Nanobody design against a Bacteroidota N-acetyltransferase

The target is an N-acetyltransferase from Bacteroidota: MNKEVILNEAEHRFEIQNPEGIAFVEFNLFRNGIVFTHTEVPPALEGNGLAGALAKHVLEYAKAQNWEVLPLCPYIKGYIDRHDEYKSISSLHREK

The starting nanobody, numbered sequentially rather than by an antibody scheme: QVQLQESGGGLVQAGGSLRLSCAASGRTDSIFAMGWFRQAPGKEREFVATIFWESGITYYTDSVKGRFTISRDNAKNTVYLQMNSLKPDDTAVYYCAAFAAYDDDDSGHPLVVYWGQGTQVTVSS

In silico complex, binder last:
């Protein structure tokens, strides 16, 4: 099973591609920030840690770009809830 | 800089409908999306729906897909949430959110979320 995360700029998503389907995180970019809108893992790929691998990858990518993150996607938001190291770059974890 | 005014909450029987409204005022030129979150007692605030201002593209959390519709009126800087087929599990305080992007670095936060005061939605069985 392939677990490599690639950036698909044309589709605005980070992907893990396998013959059984594509696991992905969709996003929208702004000059100094990224909005994560949807995470999907095909049923055939569930149970292999792909959503967590995607979450870690996209958050490390945002850190490397010095971007703020708006995690509208429940999976990415939940990942940040459990991983304090990303809370400082999240607009939903810094507010109020 | 941005003020949000929600309305439309209330008490409704299961299976019923409500429409929430949220009007943005102030410095609205930097808003790129608006949306709704909700918070039930004892739970964390969760994403419900968002609409991107320019493109009109929408996103929904899975539990509301097919039942809730987010829309906008750009002339009034207002977003709406039409809630159909309401369930007791939808009971929560619903918060309007506006998402703004700024060019300058004076705050160190180019991406800002503004929150409304919240409106209570109660769905009785």
């Amino acid at each position: 099973m392939n677990k490599e995360v690639i950036l698909n700029e044309a589709e605005h998503r980070f992907e893990i591609q396998n013959p059984e389907g594509i696991a992905f995180v969709e996003f929208n970019l702004f000059r100094n920030g990224i909005v994560f809108t949807h995470t999907e893992v095909p049923p055939a790929l569930e149970g292999n840690g792909l959503a967590g691998a995607l979450a870690k990858h996209v958050l490390e990518y945002a850190k490397a770009q010095n971007w703020e993150v708006l995690p509208l996607c429940p999976y990415i938001k939940g990942y940040i809830d459990r991983h304090d190291e990303y809370k400082s770059i999240s607009s939903l974890h810094r507010e109020k | 800089q941005v003020q949000l005014q929600e309305s439309g909450g209330g008490l409704v029987q299961a299976g019923g409908s409500l429409r929430l409204s949220c009007a943005a005022s102030g410095r609205t030129d930097s808003i790129f999306a608006m949306g709704w979150f909700r918070q039930a007692p004892g739970k964390e605030r969760e994403f419900v729906a968002t609409i991107f201002w320019e493109s009109g593209i929408t996103y929904y959390t899975d539990s509301v897909k097919g039942r809730f519709t987010i829309s906008r009126d750009n002339a009034k800087n207002t977003v709406y949430l039409q809630m159909n087929s309401l369930k007791p599990d939808d009971t929560a305080v619903y918060y309007c959110a506006a998402f703004a992007a700024y060019d300058d670095d004076d705050s160190g936060h180019p991406l800002v979320v503004y929150w409304g005061q919240g409106t209570q939605v109660t769905v009785s069985s």

All structures and binding outcomes here are computed predictions, not laboratory measurements.

1. What follows from changing the binder's aspartate 103 to tyrosine and leucine 111 to threonine? Asp103 forms a salt bridge with target Arg31; Leu111 touches target Glu68 and Leu70, and its backbone hydrogen-bonds to Arg94. Result: The mutant is predicted to be harmful, so the starting design remains the running best. No reliable pose emerges; lost charge pairing or packing may be responsible.

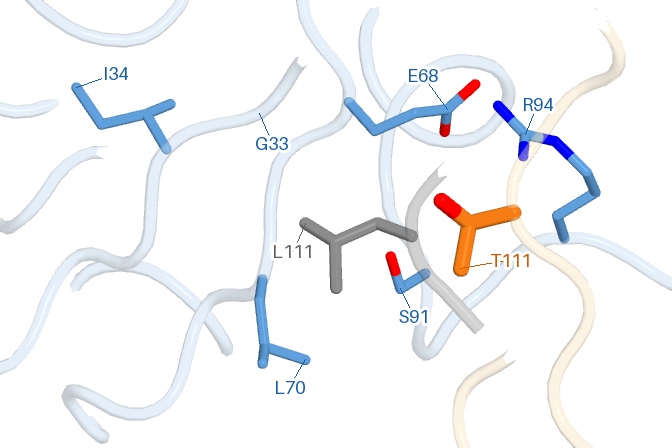
Leucine 111 to threonine (old side chain gray, new orange), with target Glu68, Leu70 and Arg94 (blue). Dashes in these pictures mark polar contacts in a single prediction; a bond that most other predictions lack is treated as absent in the text.

2. How do phenylalanine 99 to leucine and tyrosine 102 to isoleucine fare? Phe99 rests against target Leu70 and Leu72, while Tyr102 grazes target Asn32. Result: Strongly favored by the calculation, this becomes the running best. The binder shifts: Leu99 meets target Phe30, Ile102 brushes target Arg94, and binder Glu54 gains a salt bridge to target Arg31. Smaller side chains may permit better seating.

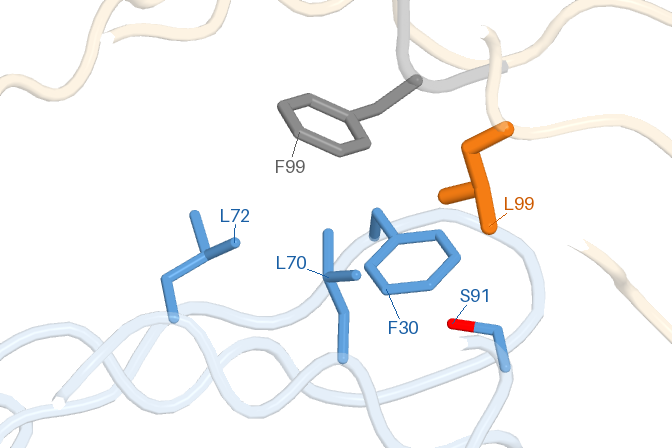
Phenylalanine 99 to leucine, with target Phe30, Leu70 and Leu72.

3. What about glutamate 54 to aspartate and leucine 111 to arginine? Glu54 pairs with target Arg31; Leu111 now touches target Phe30 and Glu68, with backbone hydrogen bonds to Glu68 and Arg94. Result: The pair is strongly disfavored by the calculation. The pose moves, Asp54 holds no lasting contact, and Arg111 only grazes target Glu68. Aspartate may be too short, and arginine ill-suited to nonpolar packing.

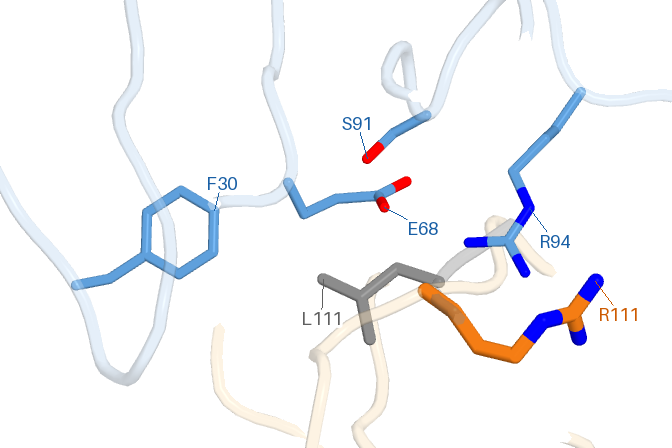
Leucine 111 to arginine, with target Phe30 and Glu68.

4. What comes of phenylalanine 32 to glutamate and valine 113 to phenylalanine? Phe32 contacts target Phe30, Arg31 and Asn32; Val113 touches target Leu92 and bonds backbone to backbone with Ser91. Result: These changes are predicted to be harmful. Phe113 contacts target Leu70, Ser91 and Leu92 without the backbone bond. Glu32 pairs with target Arg31 as binder Glu54 lets go, suggesting the acids compete.

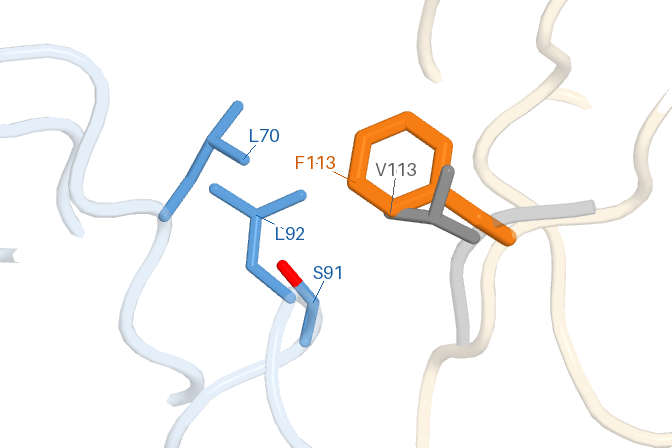
Valine 113 to phenylalanine, with target Leu70, Ser91 and Leu92.

5. How do phenylalanine 32 to tryptophan and tyrosine 59 to histidine compare? Phe32 touches target residues 30–32; Tyr59 hydrogen-bonds to target Asn28 and contacts Val35, Thr37 and Leu72. Result: The calculation disfavors them. Trp32 keeps target Phe30 and Arg31, while His59 merely touches target Asn28 and Thr37. Reduced packing and loss of binder Glu54's salt bridge may explain the decline.

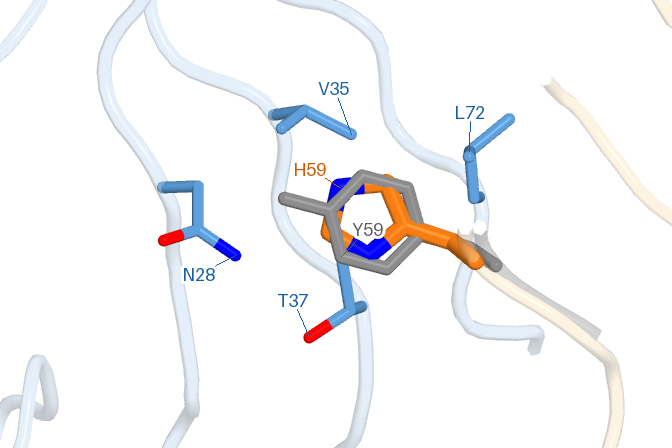
Tyrosine 59 to histidine, with target Asn28, Val35 and Thr37.

6. What happens with phenylalanine 52 to leucine and leucine 99 to isoleucine? Both old residues touch target Phe30, and Phe52 also meets target Val35. Result: The mutant is predicted to be very harmful. Its placement is uncertain, but this hydrophobic patch may demand particular side-chain shapes.

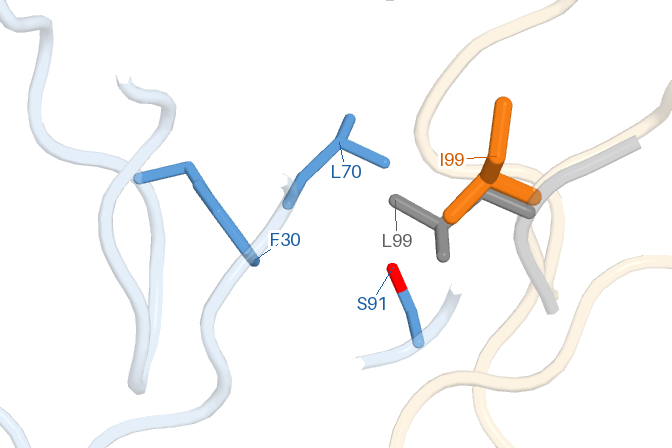
Leucine 99 to isoleucine, with target Phe30 and Leu70.

7. What about serine 107 to lysine and leucine 111 to asparagine? Ser107's backbone bonds to target Asn32, and Leu111 lies against target Phe30 and Glu68. Result: This combination is heavily disfavored by the calculation. No dependable pose results; polar asparagine may replace leucine's packing poorly.

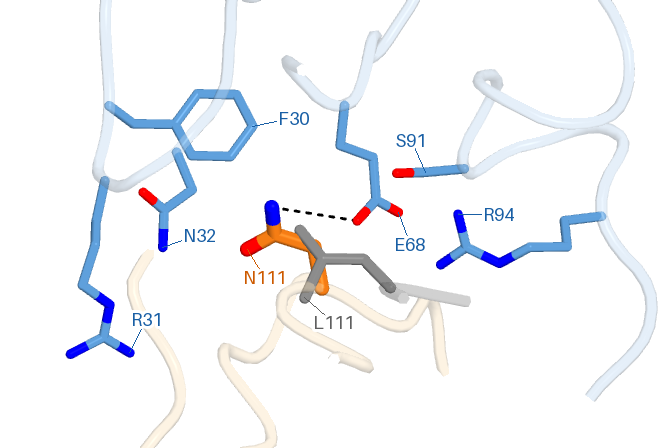
Leucine 111 to asparagine, with target Phe30, Asn32 and Glu68.

8. How do phenylalanine 52 to methionine and tyrosine 114 to serine fare? Phe52 contacts target Phe30 and Val35; Tyr114 contacts target Lys96. Result: Together they are predicted to be very harmful. The new contacts are unresolved, though removing two aromatic rings plausibly costs packing.

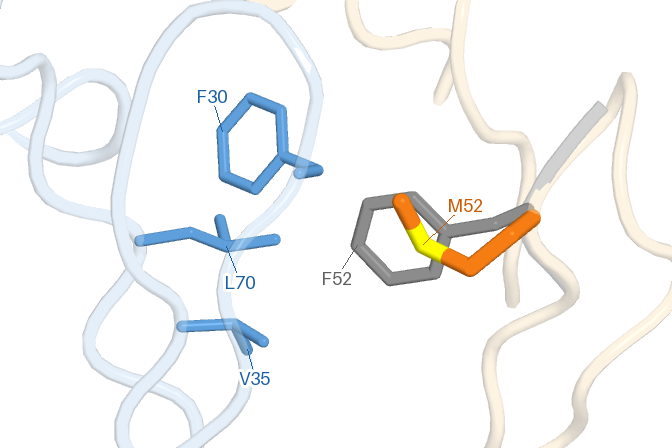
Phenylalanine 52 to methionine, overlaid on the earlier pose, with target Phe30, Val35 and Leu70.

9. What follows from tyrosine 59 to arginine and histidine 109 to methionine? Tyr59 spans target Asn28, Val35, Thr37 and Leu72; His109 touches target Asn32, Trp67 and Glu68. Result: The calculation strongly disfavors this mutant. Without a trustworthy pose, contacts cannot explain why.

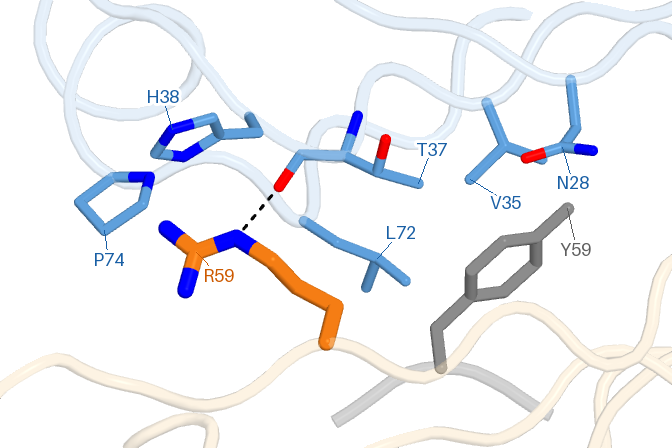
Tyrosine 59 to arginine, with target Asn28, Thr37 and Leu72.

10. What comes of serine 107 to tyrosine and glycine 108 to histidine? Ser107's backbone bonds to target Asn32; Gly108 skims target Asn32 and Glu68. Result: The changes are predicted to be very harmful. Tyr107 has no stable partner, His108 grazes target Glu68, and binder Glu54 loses its salt bridge as the pose shifts. Added bulk may displace this CDR3 loop.

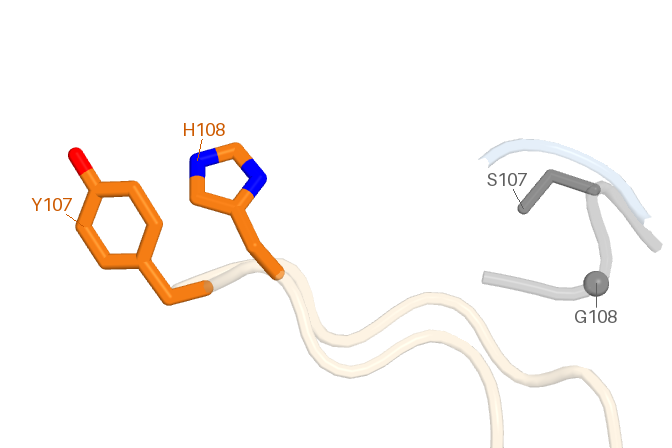
Serine 107 to tyrosine and glycine 108 to histidine, with the old binder overlaid on the new pose and no target residue near enough to draw.

11. What about phenylalanine 32 to asparagine and histidine 109 to leucine? Phe32 touches target residues 30–32; His109 meets target Asn32, Trp67 and Glu68. Result: Predicted to be helpful, both enter the running best. Binder Asn32 keeps target Phe30, Leu109 keeps target Asn32 and Glu68, and binder Ile102 gains target Lys96. These contacts do not clearly explain the improvement.

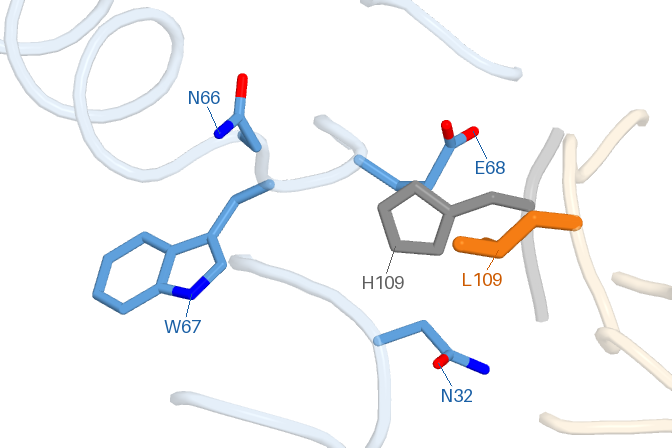
Histidine 109 to leucine, with target Asn32, Trp67 and Glu68.

12. How do tyrosine 59 to glycine and leucine 111 to valine compare? Tyr59 contacts target Asn28, Val35 and Thr37; Leu111 contacts target Phe30 and Glu68. Result: They are strongly disfavored by the calculation. The binder cannot be placed reliably, perhaps because shortening both side chains removes too much packing.

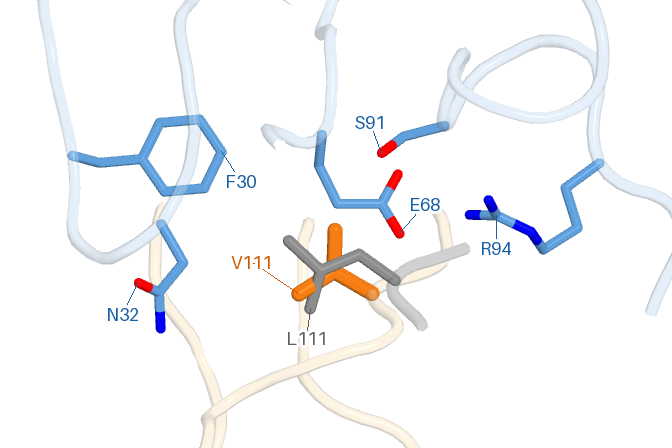
Leucine 111 to valine, with target Phe30 and Glu68.

13. What happens with threonine 50 to isoleucine and tyrosine 59 to threonine? Thr50 scarcely reaches target Leu72; Tyr59 bonds to target Asn28 and touches Val35 and Thr37. Result: The calculation favors this mutant, making it the running best. Ile50 settles against target Leu72, while Thr59 retains only target Thr37. Better hydrophobic contact may outweigh the lost hydrogen bond.

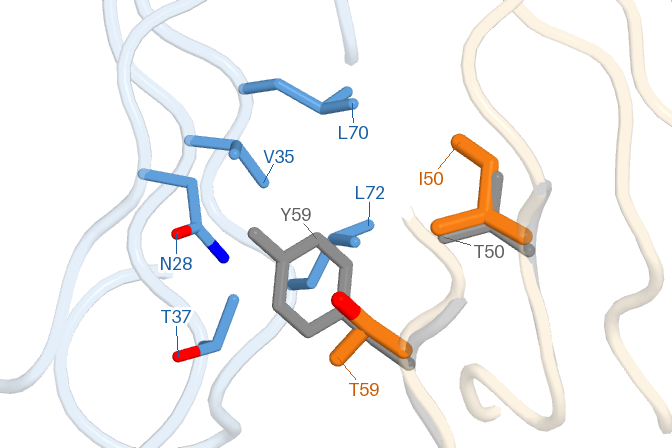
Threonine 50 to isoleucine and tyrosine 59 to threonine, with target Asn28, Thr37 and Leu72.

14. What follows from leucine 111 to tyrosine and valine 113 to histidine? Leu111 touches target Phe30 and Glu68, Val113 touches target Leu92, and both make backbone hydrogen bonds. Result: The pair is predicted to be very harmful. Packing persists and Tyr111 bonds to target Arg31's backbone, but the backbone bonds to target Glu68 and Ser91 disappear. Larger rings may push the loop out of alignment.

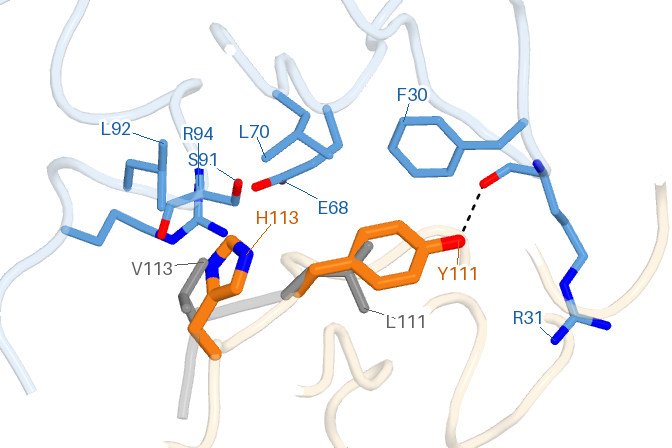
Leucine 111 to tyrosine and valine 113 to histidine, with target Arg31, Glu68 and Ser91.

15. How do proline 110 to histidine and leucine 111 to glutamate fare? Pro110 leans on target Arg94, and Leu111 on target Phe30 and Glu68. Result: The calculation heavily disfavors them. His110 touches target Glu68 and Arg94, but Glu111 loses target Phe30 and the backbone bond to Glu68. The neighboring acids may repel.

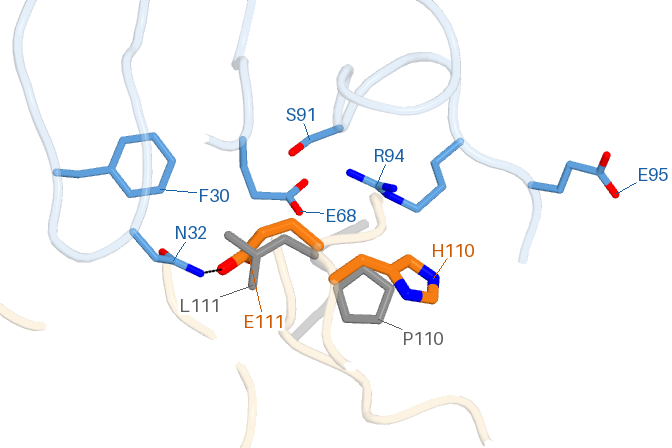
Proline 110 to histidine and leucine 111 to glutamate, with target Phe30, Glu68 and Arg94.

16. What about leucine 99 to asparagine and isoleucine 102 to valine? Leu99 touches target Phe30, and Ile102 target Arg94. Result: The mutant is predicted to be harmless but no better, so the running best stands. Val102 has no consistent contact, while Asn99 hydrogen-bonds to target Ser91, possibly offsetting lost packing.

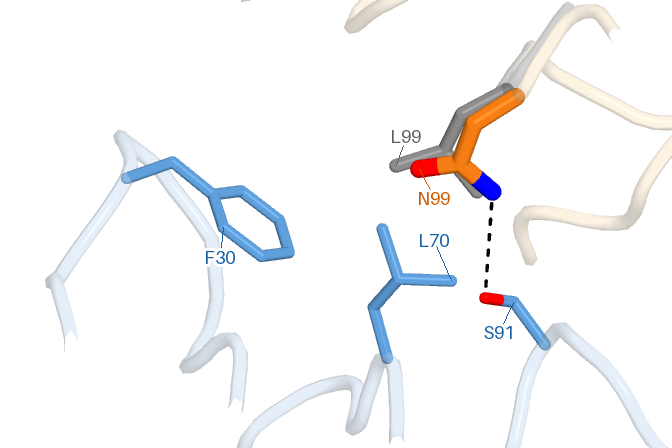
Leucine 99 to asparagine, with target Phe30 and Ser91.

17. What comes of leucine 99 to valine and leucine 111 to tyrosine? Both leucines contact target Phe30, and Leu111's backbone bonds to target Glu68 and Arg94. Result: This is predicted to be very harmful. Val99 touches target Phe30 and Leu70. Tyr111 again bonds to target Arg31 but forfeits both original backbone bonds, suggesting excessive bulk.

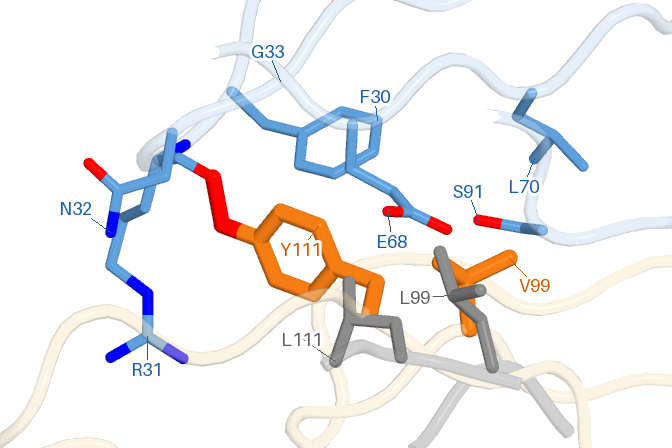
Leucine 99 to valine and leucine 111 to tyrosine, with target Phe30, Arg31 and Glu68.

18. How do phenylalanine 52 to isoleucine and leucine 111 to alanine compare? Phe52 meets target Phe30 and Val35; Leu111 meets target Phe30 and Glu68. Result: The mutant is strongly disfavored by the calculation. Ile52 loses target Val35, and Ala111 loses target Phe30 despite keeping its backbone bonds. Those bonds alone appear insufficient.

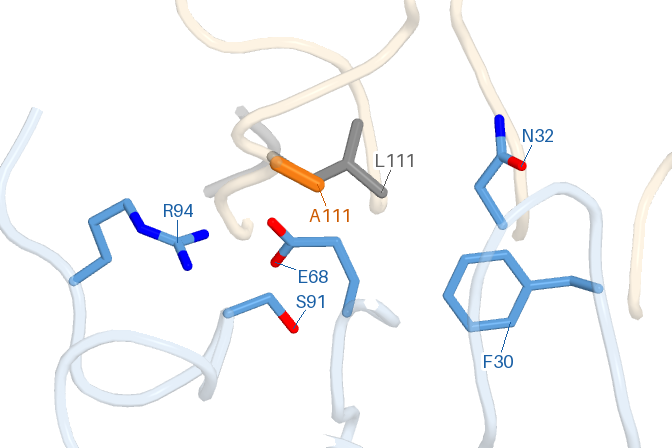
Leucine 111 to alanine, with target Phe30, Glu68 and Arg94.

The overall best is mutant 13, strongly favored by the calculation over the start and carrying Asn32, Ile50, Thr59, Leu99, Ile102 and Leu109: QVQLQESGGGLVQAGGSLRLSCAASGRTDSINAMGWFRQAPGKEREFVAIIFWESGITTYTDSVKGRFTISRDNAKNTVYLQMNSLKPDDTAVYYCAALAAIDDDDSGLPLVVYWGQGTQVTVSS

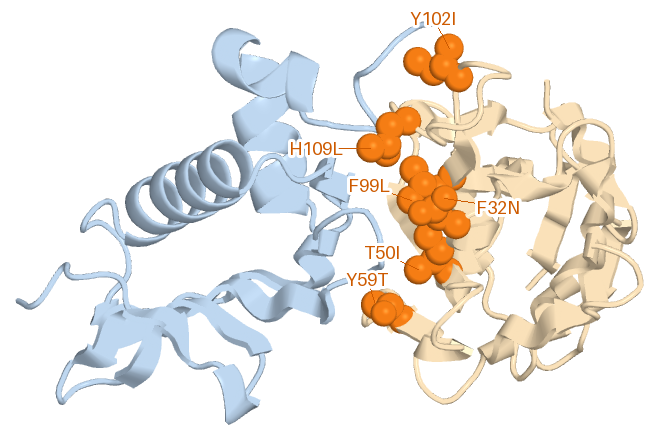
The final complex, with the target pale blue, the binder pale orange and changed side chains as orange spheres.

The predictions favor closely fitted hydrophobic side chains: binder Phe52 against target Phe30 and Val35, binder Phe47 and Ile50 against target Leu72, and binder Phe37, Val113 and Trp115 against target Leu92. Binder Leu111 appears central, combining contact with target Phe30 and backbone bonds to target Glu68 and Arg94. The best design also keeps binder Val113's backbone bond to target Ser91, and binder Glu54 and Glu44 opposite target Arg31 and Lys77, respectively.

Smaller residues can replace the rings at binder positions 32, 59, 99, 102 and 109 in suitable combinations, although paired changes leave individual credit uncertain. The predictions argue against replacing binder Leu111 or Phe52, adding bulk at 107, 108 or 113, or introducing a second acid to compete for target Arg31.